# Reading a nanobody's interface with a RelE/ParE toxin

The starting design was a 122-residue nanobody set against a type II toxin-antitoxin system RelE/ParE family toxin from Sphaerotilaceae. All structures and binding effects described here were computed, and none were measured.

Target: MRARWTREARAQLKHQVHYLAERNRQAADRLYLDAHAAADLIARHPEFGRPIDPRVREWGIGREKRYLLRYVPKALVVDIVEFWHTAQERSLPA

Starting nanobody: QVQLQESGGGLVQAGGSLRLSCAVSGSSLIFISMDWYRQAPGKQRELVASLAVVFSPIYADSVKGRFTITRDNAKNTVYLQMNSLKPEDTAVYYCHATAIPSFGSEERYRYWGQGTQVTVSS

A model of the two together, with the target as the first chain:
Amino acid sequence: MRARWTREARAQLKHQVHYLAERNRQAADRLYLDAHAAADLIARHPEFGRPIDPRVREWGIGREKRYLLRYVPKALVVDIVEFWHTAQERSLPA
Amino acid sequence: QVQLQESGGGLVQAGGSLRLSCAVSGSSLIFISMDWYRQAPGKQRELVASLAVVFSPIYADSVKGRFTITRDNAKNTVYLQMNSLKPEDTAVYYCHATAIPSFGSEERYRYWGQGTQVTVSS
């Protein structure tokens, strides 16, 4: 099974990586790698995330789970549909 | 060419310990995760432990508190310390890695070791 990032989730990840890079480039690089490692692991083991409704699951990223990744398992792919920082609530600037 | 070589398997009595090693050679790829899987006779291969680049290790429930995955970046080697071994831990243990060629790449390369037998007698 393969991870597929939606356009919105990809933009959300880019936003968080760029925001963090202005303050700490090494941490931004680590976030990029963590997000893709998590997506890859979730695609292989979609049952690991917490269900938030019948189709959507949620997975925490980082040492203190400061970032959240939401995904929808499907037959051949796992769609990564949202990515955000927990301290920055649910909305991200475009 | 990337090669993964497991070692450290063998026969051990219940309650004993083993340390598995997986040496990674032959590439400039960025490894985004290193994992241990196992396969007992007649069963499907299952994840035992996973260690991504920077997030906390993940363990199967059946091994939590008994097994520890660690990585030595200087030796480019991942380890599985297995304590308090039980007969149900008997399996072939496989090292698995996922890599990318560079930042921004959507390509994923997956590698498996040949496996090392762990046998736990009662």

Numbering runs sequentially along each chain, without an antibody scheme. Target residues are marked as the toxin's; all others, and all mutations, are the nanobody's.

The three binding loops, CDR1 to CDR3, gathered around a helical stretch of the toxin. Ile32 and Ser50 touched toxin Ala37 and Leu41, respectively. Asp35, Arg110 and Glu106 formed salt bridges with toxin Arg44, Asp40 and Arg10, while framework Tyr37 and Leu47 met toxin His45. This design was the first lead.

## CDR1 and CDR2 along the helix

The first variant combined I32F and F55Y. Ile32 had packed on toxin Ala37, while Phe55 had no steady partner. In silico, affinity declined relative to the current lead. No reliable pose emerged, leaving the cause open.

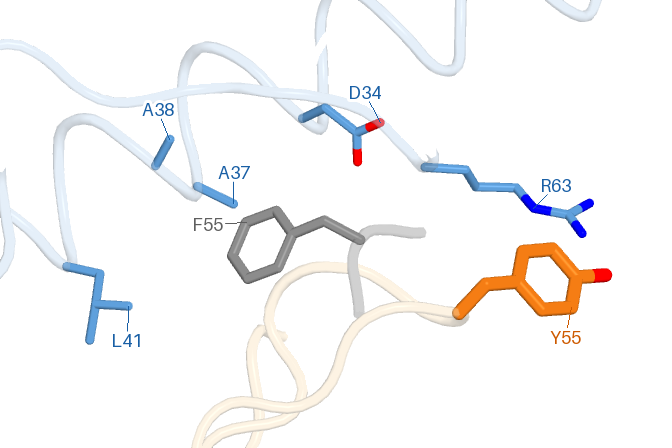
F55Y overlaid on the earlier pose near toxin Asp34, Ala37 and Arg63, with the old side chain gray, the new one orange and toxin residues blue. Here and below, any dashes link polar atoms that lie close in one sampled model; the description keeps to bonds found in a majority of the models.

S50F enlarged the CDR2 serine that touched toxin Leu41. The model showed much tighter binding, and this variant became the lead. Phe50 reached both toxin Ala37 and Leu41, and Phe55 now engaged toxin Asp34. The ring probably covered a hydrophobic patch that serine was too small to fill.

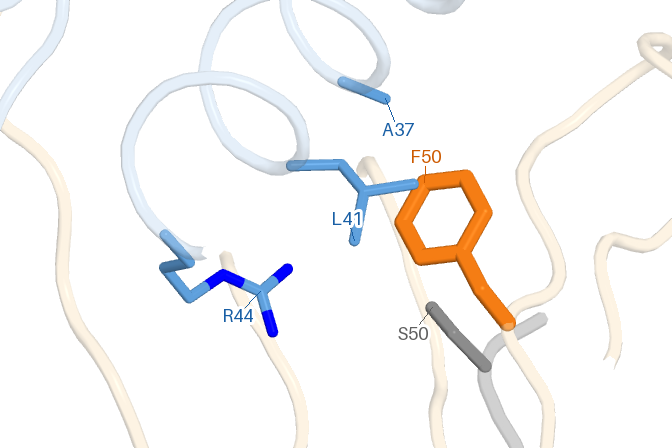
S50F beside toxin Ala37, Leu41 and Arg44.

Next came I32R with F55L. Ile32 had lain against toxin Leu33, His36 and Ala37, and Phe55 against toxin Asp34, Ile61, Gly62 and Tyr67. The better predicted binder was the current lead. Arg32 gained a salt bridge to toxin Asp40, but both positions lost packing and Glu106 lost its bridge, perhaps outweighing that gain.

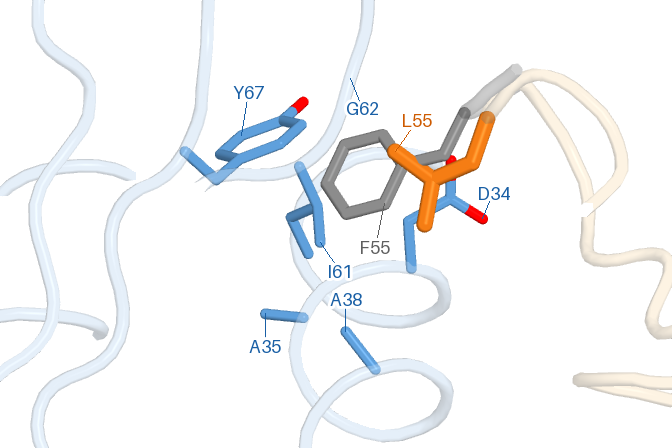
F55L near toxin Asp34, Ile61, Gly62 and Tyr67.

I30Q and V54P replaced Ile30, which rested on toxin Leu33, and Val54, which touched toxin Arg30 and made a backbone hydrogen bond to toxin Asp34. Predicted affinity turned out far lower. The pose was uncertain, but proline lacks a backbone NH and may have disrupted that bond.

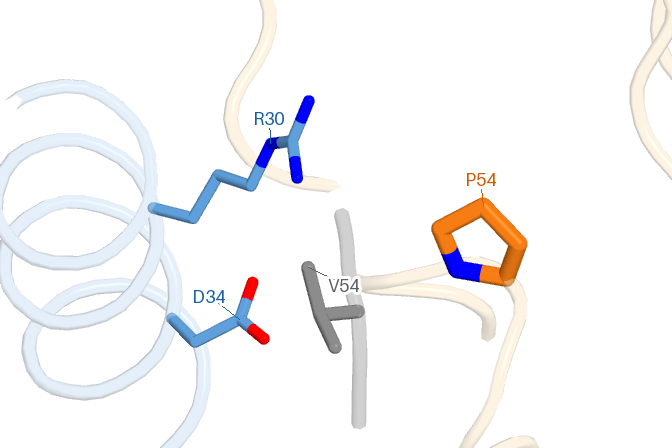
V54P overlaid on the earlier pose beside toxin Arg30 and Asp34.

F50Y added a hydroxyl to the ring lying on toxin Ala37 and Leu41. Computed affinity fell below the current lead's. Tyr50 kept toxin Leu41 but exchanged packing on toxin Ala37 for a hydrogen bond to its backbone, and Phe55 lost its bond to toxin Asp34. This patch seemed to prefer a nonpolar ring.

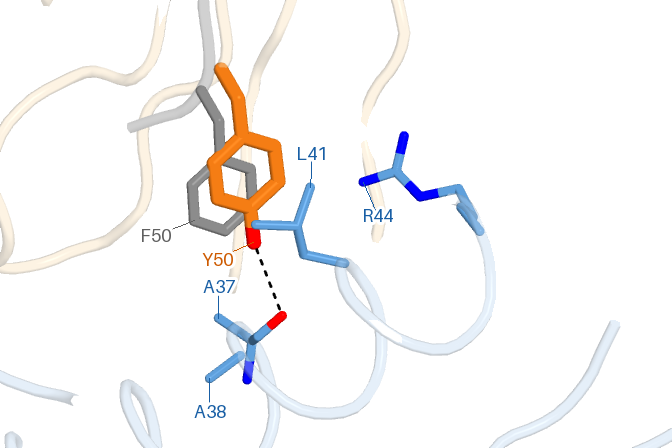
F50Y beside toxin Ala37 and Leu41.

## Around toxin Leu33 and Asp34

I30D and F103Y changed two residues touching toxin Leu33; Phe103, in CDR3, also met toxin Asp29 and Tyr32. Together they gave much looser modelled binding. Asp30 paired with toxin Arg30, and Tyr103 turned toward toxin Val17 and His18. Ile32 and Val53 also left toxin Leu33, suggesting that new polar bonds poorly replaced the hydrophobic cluster.

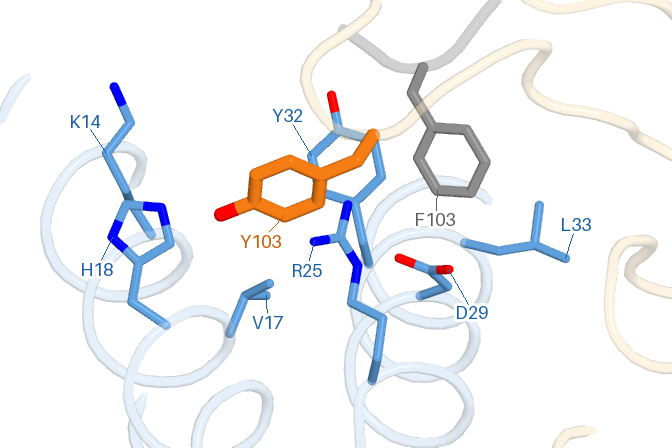
F103Y among toxin Val17, His18, Tyr32 and Leu33.

I32L was paired with V53I. Ile32 had spanned toxin Leu33, His36 and Ala37; Val53 had touched toxin Arg30 and Leu33 and bonded through its backbone to toxin Asp34. The current lead was by far the better predicted binder. Ile53 kept those contacts, but Leu32 only grazed toxin Leu33, so side-chain shape may have mattered at 32.

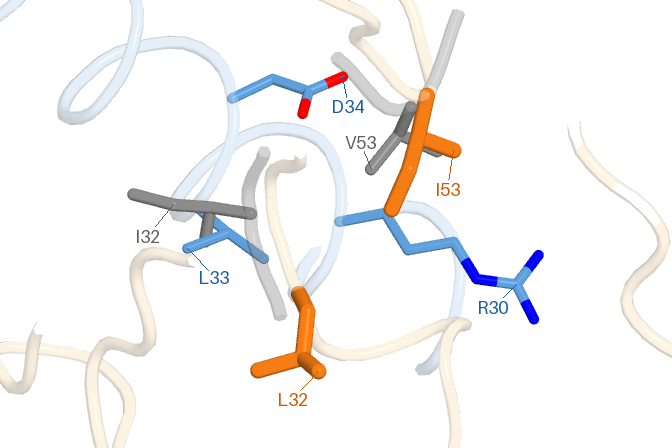
V53I and I32L near toxin Arg30, Leu33 and Asp34, with the old binder overlaid on the new pose.

I32L appeared again with A52I, altering the same isoleucine and an alanine that just brushed toxin Asp34 and Ala37. Computed affinity was far lower, with no dependable pose. The shared I32L was a suspect, but it was never tested alone.

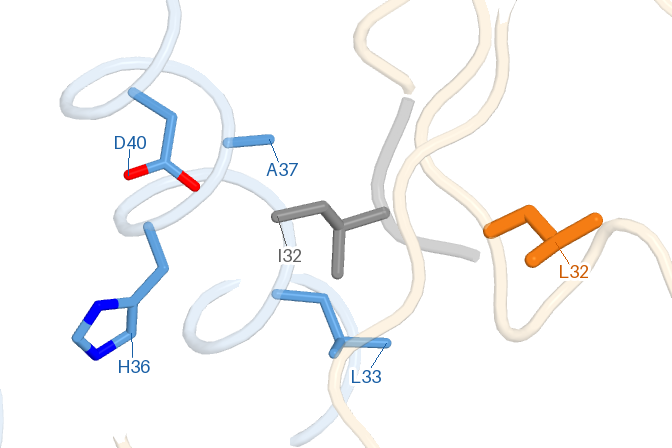
I32L beside toxin Leu33, His36 and Ala37.

A52L and V53A enlarged that alanine and trimmed the valine on toxin Arg30 and Leu33. In silico, affinity declined against the current lead. Leu52 packed on toxin Asp34, while Ala53 retained only its backbone bond. Lost packing was one plausible cost.

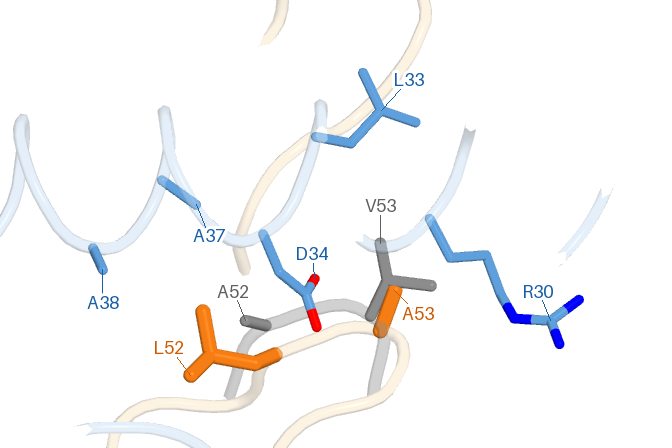
V53A and A52L near toxin Arg30, Leu33 and Asp34.

## The aromatic edge and the CDR3 flank

I58Y replaced a CDR2 isoleucine lying on toxin Trp59. Predicted binding held about steady, and the lead stayed. Tyr58 reached toxin Phe48 as well, so this edge apparently accepted bulk without rewarding it.

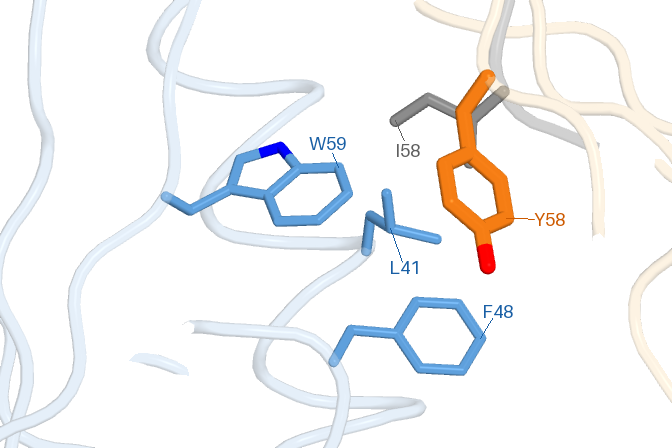
I58Y beside toxin Phe48 and Trp59.

F50V and A52K shrank the ring on toxin Ala37 and Leu41 and put a charge where alanine had skimmed toxin Asp34 and Ala37. The model strongly favored the current lead as the tighter binder. No convincing pose formed; losing the ring or crowding in a lysine could each have been responsible.

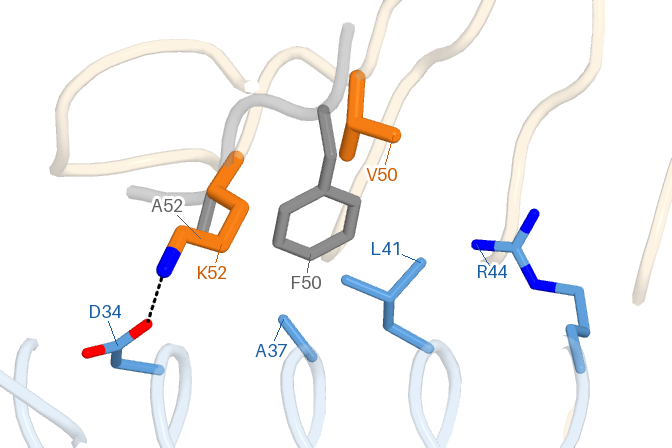
F50V and A52K near toxin Asp34, Ala37 and Leu41.

E106K reversed the charge that paired with toxin Arg10. Predicted affinity turned out far lower. Lys106 found no stable partner, the pose shifted, and CDR1 lost packing on toxin Leu33 and Ala37. The salt bridge probably helped position the whole nanobody.

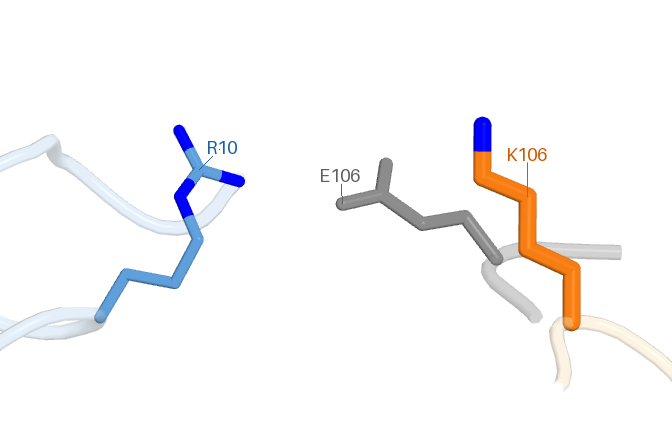
E106K near toxin Arg10.

I30L and F103W changed Ile30, on toxin Leu33, and Phe103, on toxin Asp29, Tyr32 and Leu33. Computed affinity dropped relative to the current lead. The pose moved, Trp103 settled on toxin Val17 and Tyr32, and Leu30 bonded through its backbone to toxin Arg30. Lost CDR1 packing on toxin Leu33 again offered a likely reason.

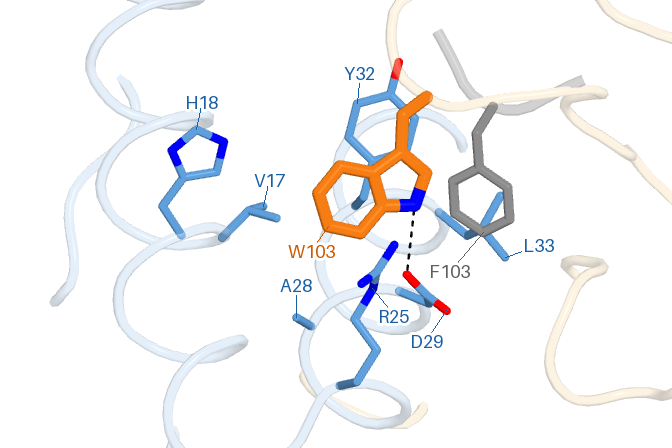
F103W near toxin Val17, Tyr32 and Leu33.

## Polar contacts in CDR2 and CDR3

F55T and I58P replaced Phe55, lying on toxin Asp34, Ile61, Gly62 and Tyr67, and Ile58, on toxin Trp59. Modelled binding tightened, making this the new lead. Thr55 kept the backbone bond to toxin Asp34 and added hydrogen bonds to that residue and the toxin Gly62 backbone. Pro58 still touched toxin Trp59. A small hydroxyl side chain plausibly suited this polar corner, though proline may have contributed.

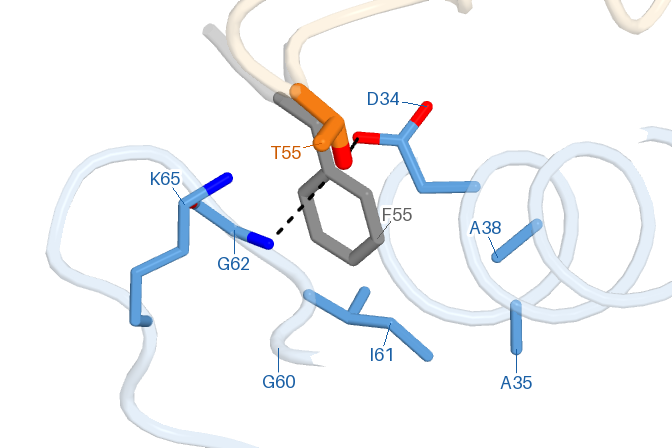
F55T beside toxin Asp34, Ile61 and Gly62.

P58V and F103Q then changed the proline on toxin Trp59 and the ring on toxin Asp29, Tyr32 and Leu33. The better predicted binder was the variant, which became the lead. Val58 stayed on toxin Trp59, Gln103 had no lasting contact, and Tyr37 gained packing on toxin His45. These contacts did not readily explain the improvement.

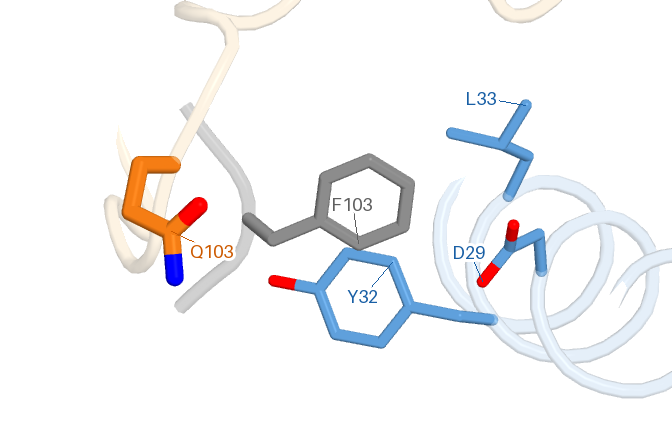
F103Q near toxin Asp29, Tyr32 and Leu33.

T98A removed a CDR3 hydroxyl that hydrogen-bonded to toxin Asp40. Computed affinity was essentially unchanged, and the lead kept threonine. Ala98 scarcely reached toxin Asp40, but Arg108 now packed there, perhaps compensating.

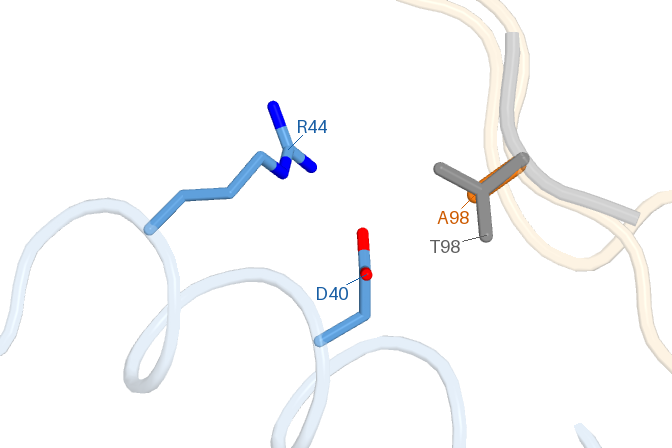
T98A near toxin Asp40 and Arg44.

F50S and T55G removed the ring on toxin Ala37 and Leu41 and the threonine side chain beside toxin Asp34, Ile61 and Gly62. In silico, affinity fell far below the current lead's. Both replacements made only glancing contact, and CDR1 left toxin Leu33. The loss was consistent with the earlier benefit of Phe50, although glycine may have added to it.

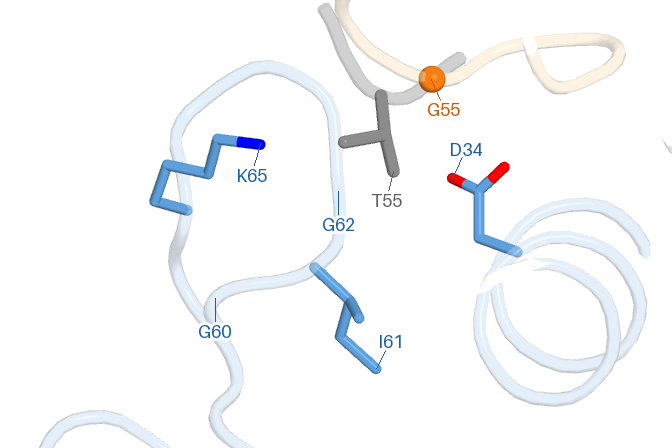
T55G near toxin Asp34, Ile61 and Gly62.

V54I and E106D altered Val54, which met toxin Arg30 and Asp34, and Glu106, paired with toxin Arg10. Predicted binding stayed about level, so the lead was retained. Ile54 kept its backbone bond and added packing on toxin Asp34, while Asp106 preserved the salt bridge. Charge seemed to matter more than length at 106.

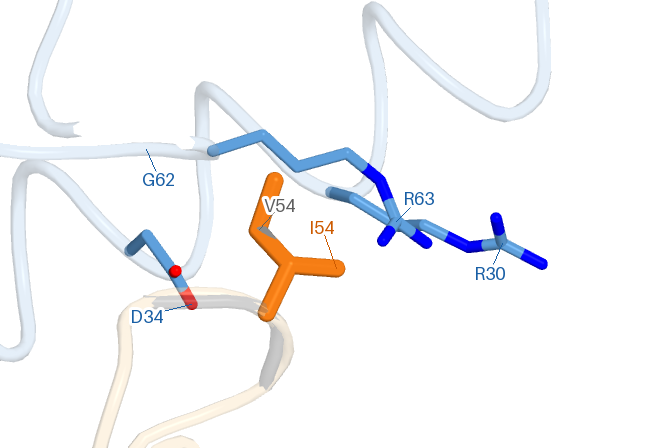
V54I beside toxin Arg30 and Asp34.

## The whole interface

The best design carried S50F, F55T, I58V and F103Q. It was predicted to bind far better than the start, with moderate confidence in its modelled interface.

Final nanobody: QVQLQESGGGLVQAGGSLRLSCAVSGSSLIFISMDWYRQAPGKQRELVAFLAVVTSPVYADSVKGRFTITRDNAKNTVYLQMNSLKPEDTAVYYCHATAIPSQGSEERYRYWGQGTQVTVSS

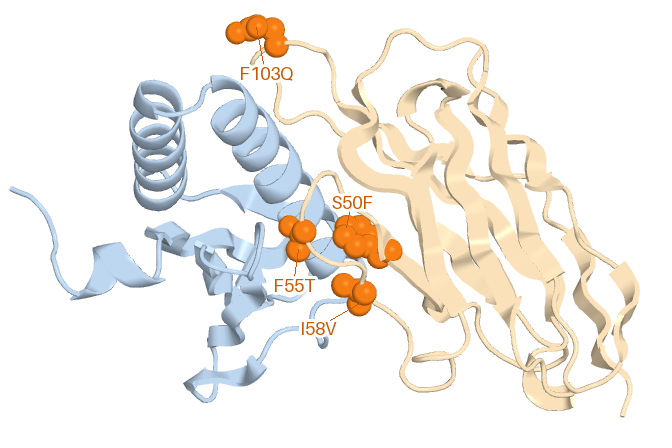
The final complex, with the toxin pale blue, the nanobody pale orange and side chains differing from the start as orange spheres.

The predictions favored a hydrophobic center, with phenylalanine at 50 covering toxin Ala37 and Leu41, and Ile30, Ile32 and Val53 gathered on toxin Leu33. Beside it, they favored backbone bonds from positions 53 to 55 to toxin Asp34, threonine at 55, and an acidic residue at 106 facing toxin Arg10. Asp35, Tyr37, Leu47 and Arg110 held the region around toxin Asp40, Arg44 and His45, but were never varied. Positions 58 and 98 looked tolerant, and 103 did not need a ring.

The clearest things to avoid were serine or tyrosine at 50 and lysine at 106. Replacing either CDR1 isoleucine, enlarging Ala52 or putting proline at 54 also accompanied weaker predicted binding, though only in paired mutations.